Scientist: How does a nanobody grip a helical surface where oily side chains lie among charged ones, many of them acidic? That is the problem posed by this RelE/ParE family toxin, from a type II toxin-antitoxin system in Spartobacteria.

The target, possibly a single domain, is: MHVELLRGAEADLLEVYVRLEEVRPGLGERFYRTLDAAFERLPNYPEMAPVYRGVYRRLVLRPFGFGIFYAIESDRLMVGAILDLRQDPESIERRLSR

The starting nanobody is: QVKLEESGGGLVQAGGSLRLSCAASGRTSSILIVGWFRQTPGKERELVAAILWKGGDTHYADSVKGRFTISRDNAKSTVYLQMNSLKPEDTAVYYCAALGSRLGFSYWGPGTQVTVSS

Here is the predicted structure of the unmutated complex.
């Protein structure tokens, strides 16, 4: 079982990392380390995050307030999005519909 | 397990150009993002530009938009920063850094000095 980021999630990671570094140097790095630790744990507990909608499960990254949206597919965890959970739910839904 | 080495820094007159290179070696297949940062003495480092290793999406700080271009050559495992229309304010040590998907840590090069004289 391994984690794979889809193209959209890779672009999300870039945008989140860059945005946080612009807020304060080192904040994007802290976010990245938190995300990476979650990706190390997730293959061992693929169903640890609750089902959010349809095929997607949502793992919340505290304290940042971002959601990792992923689906379990055979022997892979497919990460489709990394989104700020403070935005309105319709924006999140539109992104996950792609 | 990823090693980064910057090159291409030096002294250049205002209005001139330089091209920085960041050569990656080791487990480069694990790289997600490569970024260029710069730091002047007494200030915090700042992000200059970043690129997705595989997808190629880019980002630029407002202070360098239109003057700097980040690009990649994955066959050579190298990321470039083309710096045009250089200003004295661009004087700094430039670092490249890589963020990996499975290694748990970011990797930093040792830095290369860029000095822009007026």
């Amino acid at each position: 079982m391994h984690v794979e980021l889809l193209r959209g999630a890779e672009a999300d990671l870039l945008e989140v990392y860059v945005r946080l570094e612009e807020v304060r140097p080192g904040l994007g790095e802290r976010f990245y380390r938190t995300l990476d630790a979650a990706f190390e744990r997730l293959p061992n507990y693929p169903e640890m995050a609750p089902v959010y909608r349809g095929v997607y499960r949502r793992l919340v990254l505290r304290p940042f307030g971002f959601g990792i949206f992923y689906a379990i597919e055979s022997d892979r965890l497919m990460v489709g999005a990394i989104l700020d959970l403070r935005q309105d739910p319709e924006s999140i839904e539109r992104r996950l519909s792609r | 397990q990823v090693k980064l080495e910057e090159s291409g820094g030096g002294l250049v007159q205002a209005g001139g150009s330089l091209r920085l290179s960041c050569a990656a070696s080791g487990r480069t297949s694990s790289i997600l993002i490569v970024g260029w940062f710069r730091q002047t003495p007494g200030k915090e480092r700042e992000l200059v530009a970043a690129i997705l290793w595989k997808g190629g999406d880019t980002h630029y700080a407002d202070s360098v938009k239109g003057r700097f271009t980040i690009s990649r050559d994955n066959a050579k495992s190298t990321v470039y920063l083309q710096m045009n229309s250089l200003k004295p304010e661009d004087t700094a040590v430039y670092y490249c850094a890589a963020l990996g998907s499975r290694l748990g840590f970011s990797y930093w090069g040792p830095g290369t000095q860029v000095t822009v004289s007026s």

Colleague: The structures and binding effects here are predictions from modelled interfaces, not measurements. Numbering runs sequentially along each chain, without an antibody scheme. Every swap is in the binder, and each variant is built on the running best, replacing it only if predicted to be better.

Scientist: In CDR2, L52 rests against target E10, A11 and L14, and G55 grazes R7. In CDR3, L99 lies against target Y17 and Y32. Would L52K, G55E and L99M together be a step backward?

Colleague: Yes, predicted binding worsens. The pose shifts, K52 only skims its neighbours, M99 loses Y17, and E55 sits near the target's like-charged E10. Poorer packing and repulsion could both contribute.

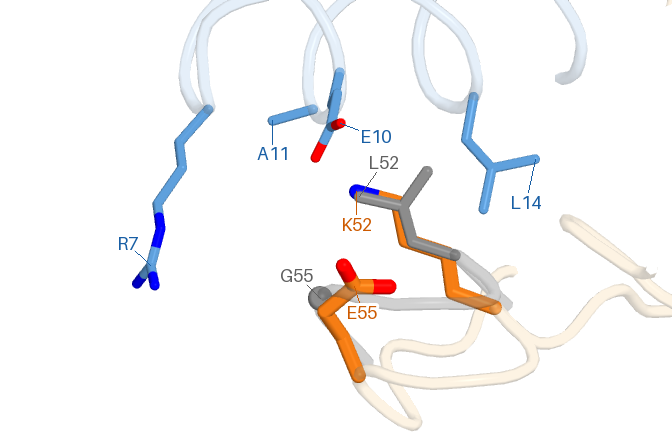
L52K and G55E beside target R7, E10, A11 and L14, with old side chains gray, new ones orange and target residues blue. Only one of the repeated predictions is pictured each time, with dashes for its possible hydrogen bonds; some don't hold up in repeat predictions, and the text doesn't count them.

Scientist: G100 in CDR3 hydrogen-bonds through its backbone to target Y32. Does G100A favour binding or disfavour it?

Colleague: The prediction favours it, so A100 joins the running best. The bond survives, and binder L32 now meets target Y32. Alanine, being less flexible, may steady the loop.

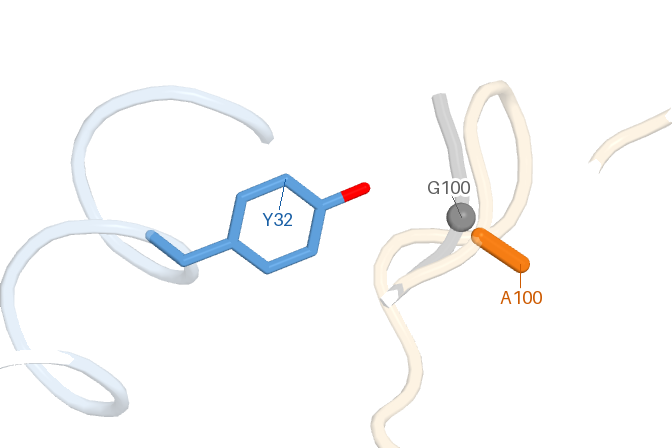
G100A beside target Y32.

Scientist: In CDR3, L103 brushes target D36, G104's backbone bonds to it, and S106 grazes E29. Against the running best, do L103K, G104S and S106D improve binding?

Colleague: No, predicted binding declines sharply, although binder D57 gains a salt bridge to target R7. S104 trades the D36 bond for contact with Y32, and D106 brings negative charge near E29. Either could be costly.

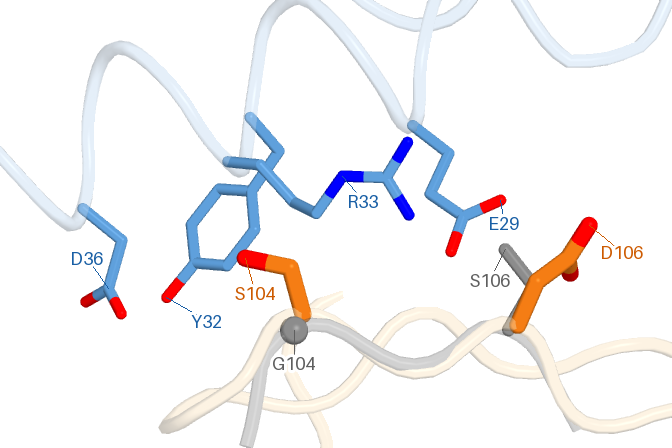
G104S and S106D with target E29, Y32, R33 and D36, the old binder overlaid on the new pose.

Scientist: Take S106, with its light touch on target E29. Would S106G be a setback?

Colleague: Yes, binding is expected to worsen. Glycine keeps no steady target contact, which suggests that a hydroxyl is useful beside that carboxylate.

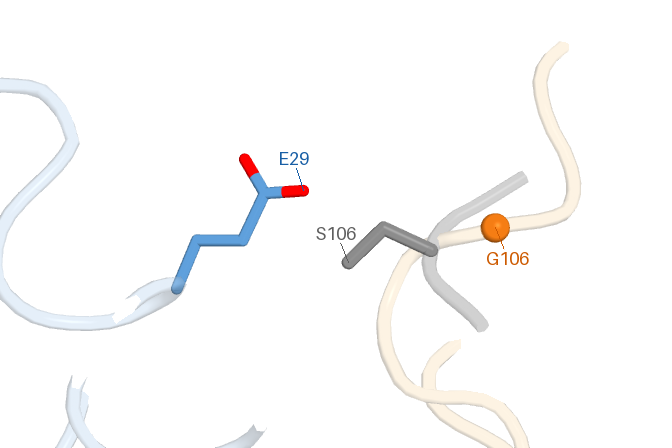
S106G beside target E29.

Scientist: CDR1's L32 contacts target L13 and Y32, R102 skims H2 and D36, and G104 bonds to D36. Do L32I, R102S and G104K help or hurt?

Colleague: They hurt in the model. I32 loses Y32, and K104 lacks the backbone bond to D36, but no single swap can be blamed.

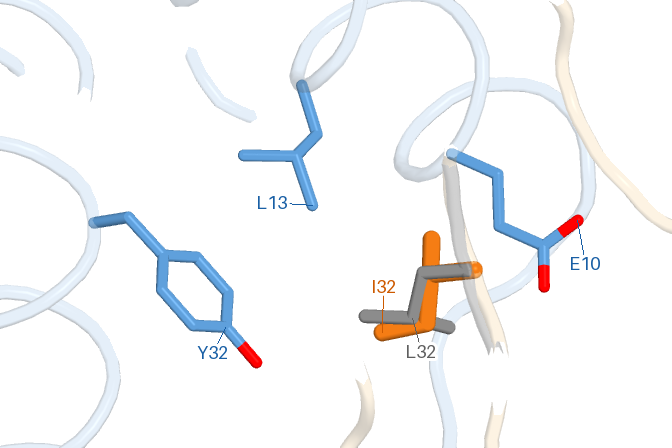
L32I with target E10, L13 and Y32.

Scientist: D57 in CDR2 only brushes target A11 and L14. Does D57S improve on the running best?

Colleague: No, the prediction is far worse, with no reliable placement of the binder. Those faint contacts don't explain it, though the earlier bridge to target R7 hints that the charge matters.

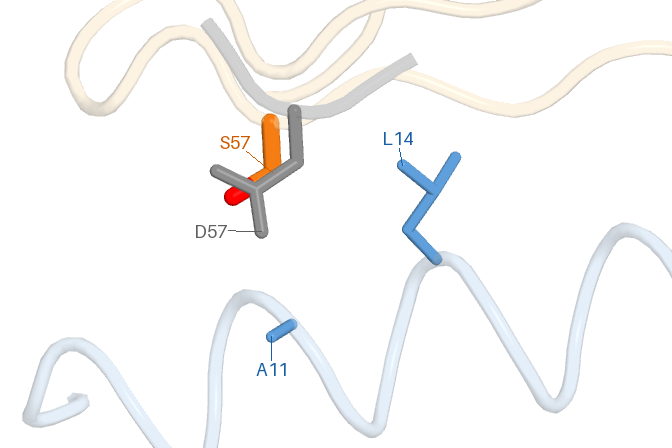
D57S with target A11 and L14.

Scientist: CDR2's K54 grazes target E10. Would K54Q be a step backward?

Colleague: No, the prediction is more like standing still. Glutamine grazes E10 too, so the positive charge apparently adds little. The running best keeps K54.

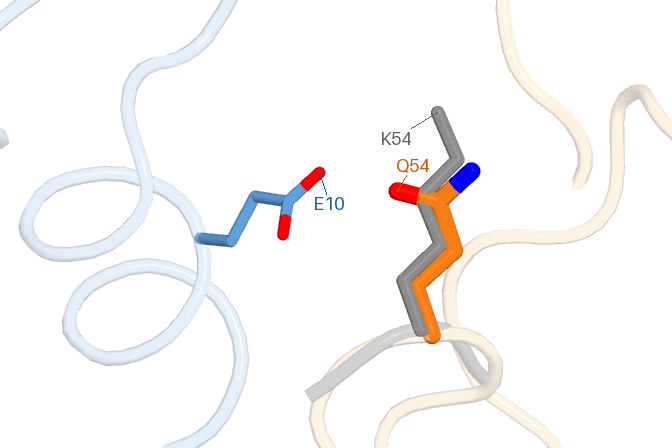
K54Q beside target E10.

Scientist: S101 in CDR3 lightly touches target Y32. Does S101D favour binding or disfavour it?

Colleague: The model disfavours it. The aspartate approaches target D36, plausibly an unwelcome pairing of acids. Binder F105 picks up target Y17, while framework F37 loses it.

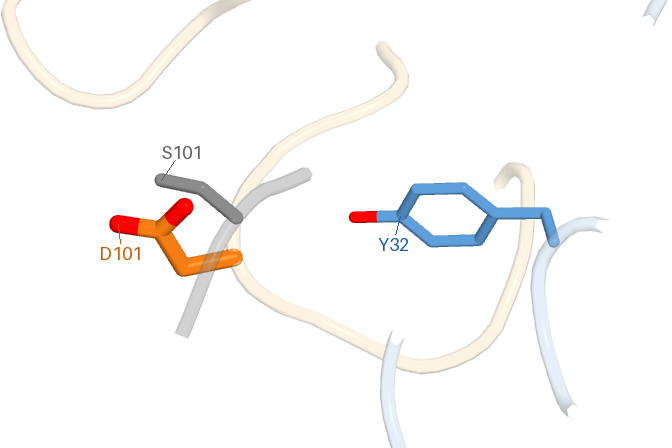
S101D beside target Y32.

Scientist: L99 lies against target Y17 and Y32. Does the L99V variant bind better?

Colleague: No, predicted binding declines. Valine still touches both tyrosines, so the contacts alone don't explain it. Perhaps the shorter side chain fills the space less snugly.

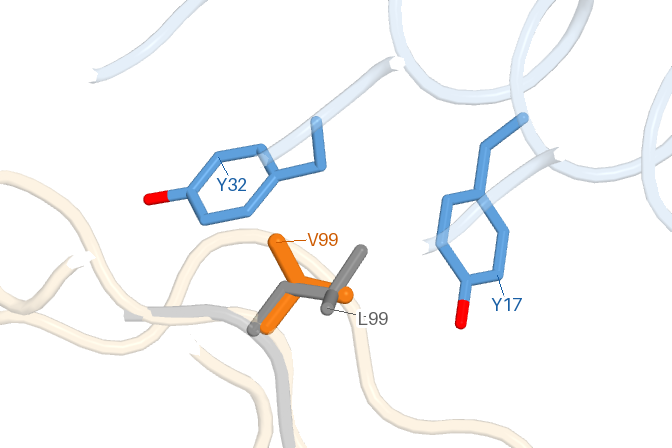
L99V with target Y17 and Y32.

Scientist: CDR2's A50 just reaches target L14 and V18. Would A50K be a step backward?

Colleague: Yes, a large one in the prediction, and the complex has no trustworthy pose. A long, charged side chain probably cannot fit against that oily patch.

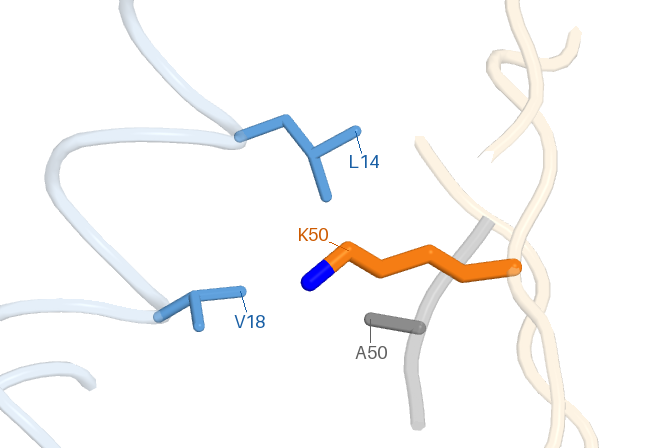
A50K with target L14 and V18.

Scientist: Binder L32 rests against target L13 and Y32. Does L32A help or hurt?

Colleague: Neither, the model suggests, so it isn't kept. Alanine retains Y32 but loses L13, while binder I33 gains target Y17. Leucine's bulk seems dispensable here.

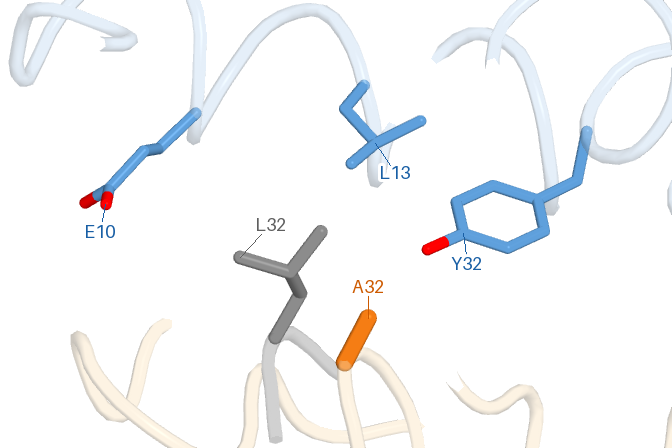
L32A with target E10, L13 and Y32.

Scientist: G104 has that backbone bond to target D36. Does G104H improve on the running best?

Colleague: No, predicted binding is on a par, and glycine stays. Histidine instead contacts and hydrogen-bonds to target E40, perhaps compensating for the lost bond.

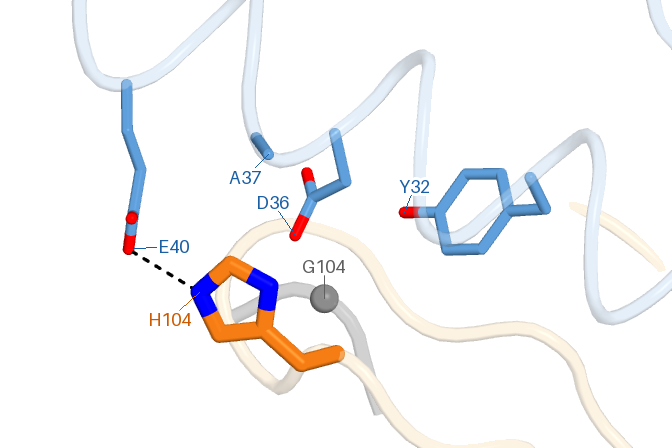
G104H with target Y32, D36, A37 and E40.

Scientist: Back to L99, against target Y17 and Y32. Would L99A be a setback?

Colleague: Yes, predicted binding falls steeply. Alanine reaches only Y32, while binder I33 loses target L13 and F37 loses Y17. Alongside valine's result, this suggests that leucine's size supports the hydrophobic centre.

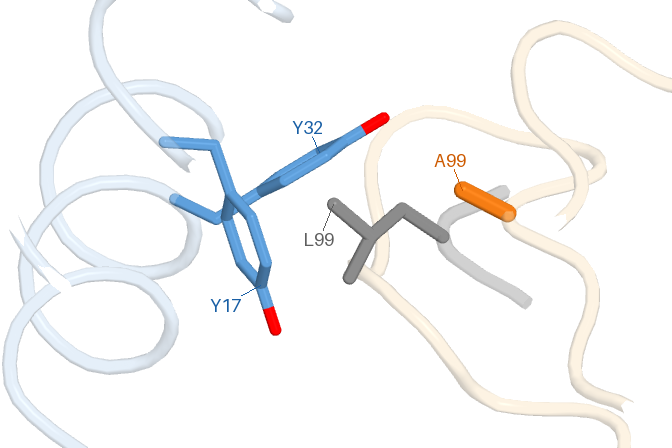
L99A with target Y17 and Y32.

Scientist: L52 sits against target E10 and L14. Does L52W favour binding or disfavour it?

Colleague: The prediction strongly disfavours it and yields no dependable pose. Tryptophan is hydrophobic too, but probably too bulky for this spot.

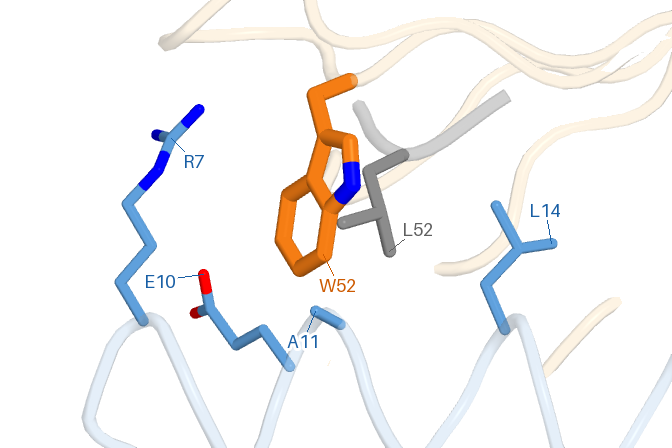
L52W with target R7, E10, A11 and L14.

Scientist: D57 skims target A11 and L14, while S101 and F105 skim Y32. Do D57S, S101D and F105Y together improve binding?

Colleague: No, computed binding declines greatly. The new side chains make only faint contacts. Binder R102 gains a salt bridge to target E40, but F37, E44 and H59 lose their holds on target Y17, P25 and E22. D57S and S101D each fared poorly alone, so F105Y's effect is unclear.

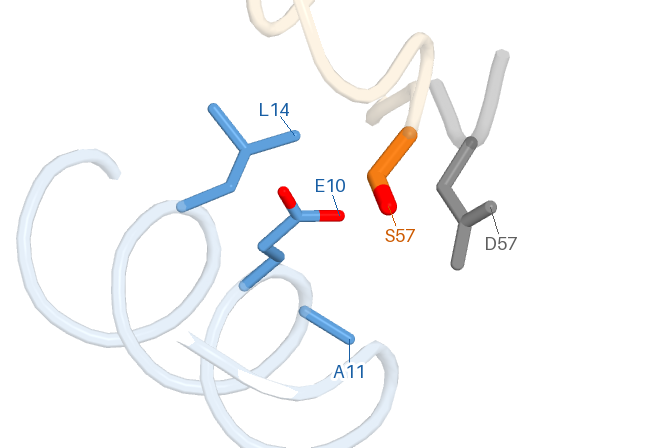
D57S with target E10, A11 and L14.

Scientist: Consider S101 again, brushing target Y32. Would S101G be a step backward?

Colleague: Yes, modelled binding worsens. Glycine's backbone bonds to Y32 and binder R102 bridges to target E40, but A100 loses its bond to Y32, H59 its bond to E22, and F37 its contact with Y17. Serine may help hold the loop's shape.

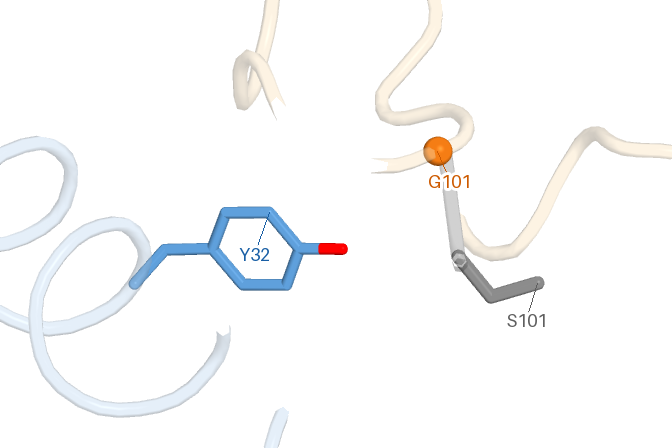
S101G beside target Y32.

Scientist: Binder L32 contacts target L13 and Y32. Does L32R help or hurt?

Colleague: It helps in the prediction and enters the running best. Arginine keeps both contacts, reaches target L5 and hydrogen-bonds to Y32. Its long stem can apparently stand in for leucine while its tip adds polar bonding.

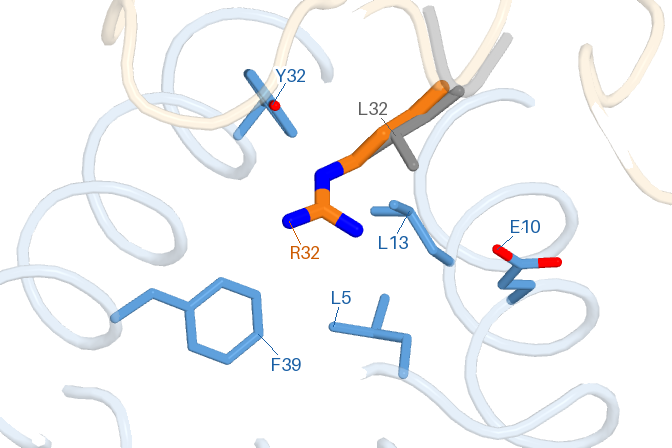
L32R with target L5, E10, L13, Y32 and F39.

Scientist: R102 grazes target D36 and E40, L103 grazes D36, and F105 grazes Y32. Do R102G, L103G and F105Q improve on the running best?

Colleague: Yes, predicted binding improves, and all are carried forward. G102's backbone bonds to D36, and G103's to D36 and E40, while Q105 still only skims Y32. Binder R32 gains a salt bridge to D36 and contact with target F39. Glycines may let backbone amides approach the acids, though no swap can be credited alone.

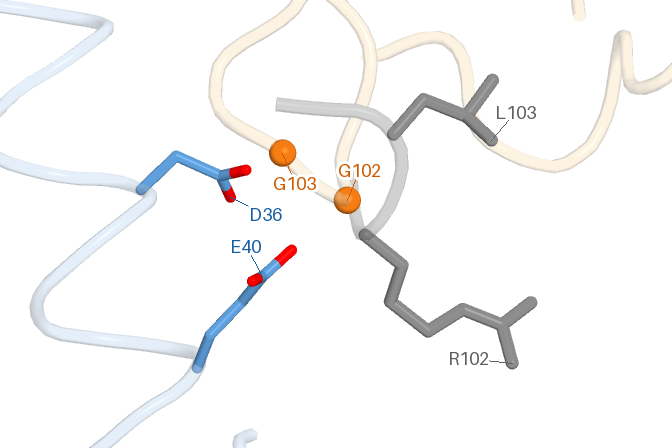
L103G and R102G with target D36 and E40, the old binder overlaid on the new pose.

Scientist: S106 now contacts and hydrogen-bonds to target E29. Would S106T be a step backward?

Colleague: No, the prediction hardly moves, and serine stays. Threonine keeps the contact without the bond, so that bond alone may contribute little.

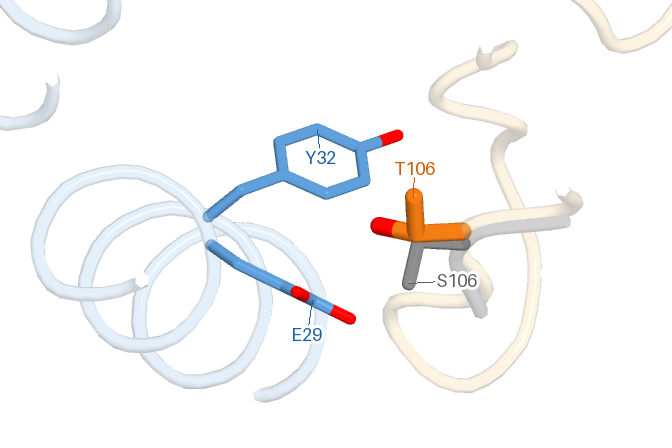
S106T with target E29 and Y32.

Scientist: Which design comes out best overall?

Colleague: The one carrying L32R, G100A, R102G, L103G and F105Q. It is predicted to bind far better than the start, with a confidently modelled interface.

Its sequence is: QVKLEESGGGLVQAGGSLRLSCAASGRTSSIRIVGWFRQTPGKERELVAAILWKGGDTHYADSVKGRFTISRDNAKSTVYLQMNSLKPEDTAVYYCAALASGGGQSYWGPGTQVTVSS

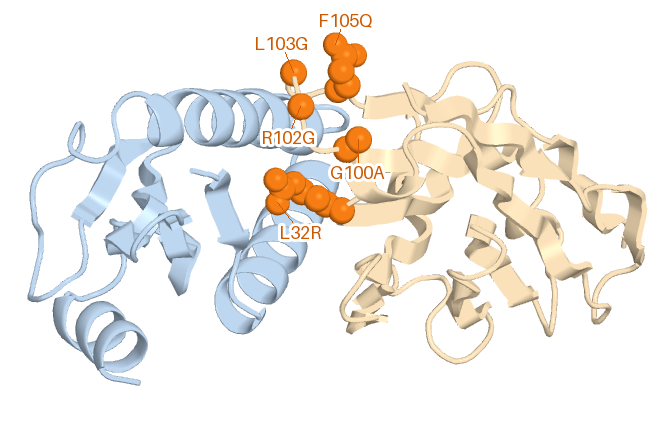
The whole final complex, with the target pale blue, the binder pale orange and side chains that differ from the start as orange spheres.

Scientist: What does this target want from a binder?

Colleague: The predictions favour a close-fitting hydrophobic centre: binder I33, L47, L52 and L99 covering target L13, L14, Y17, V18 and Y32, with a small residue at 50. Around it, they favour complementary polar groups, with binder R32 pairing with target D36, R45 with E29, D57 with R7, and H59 with E22. In CDR3, they favour A100 and S101 offering backbone bonds to target Y32, glycines at 102 to 104 facing D36 and E40, and serine or threonine at 106 beside E29.

They disfavour shrinking binder L99, putting lysine at 50 or tryptophan at 52, replacing D57 with serine, and changing S101 to glycine or aspartate. More tentatively, they argue against new acids beside the target's E10, E29 or D36.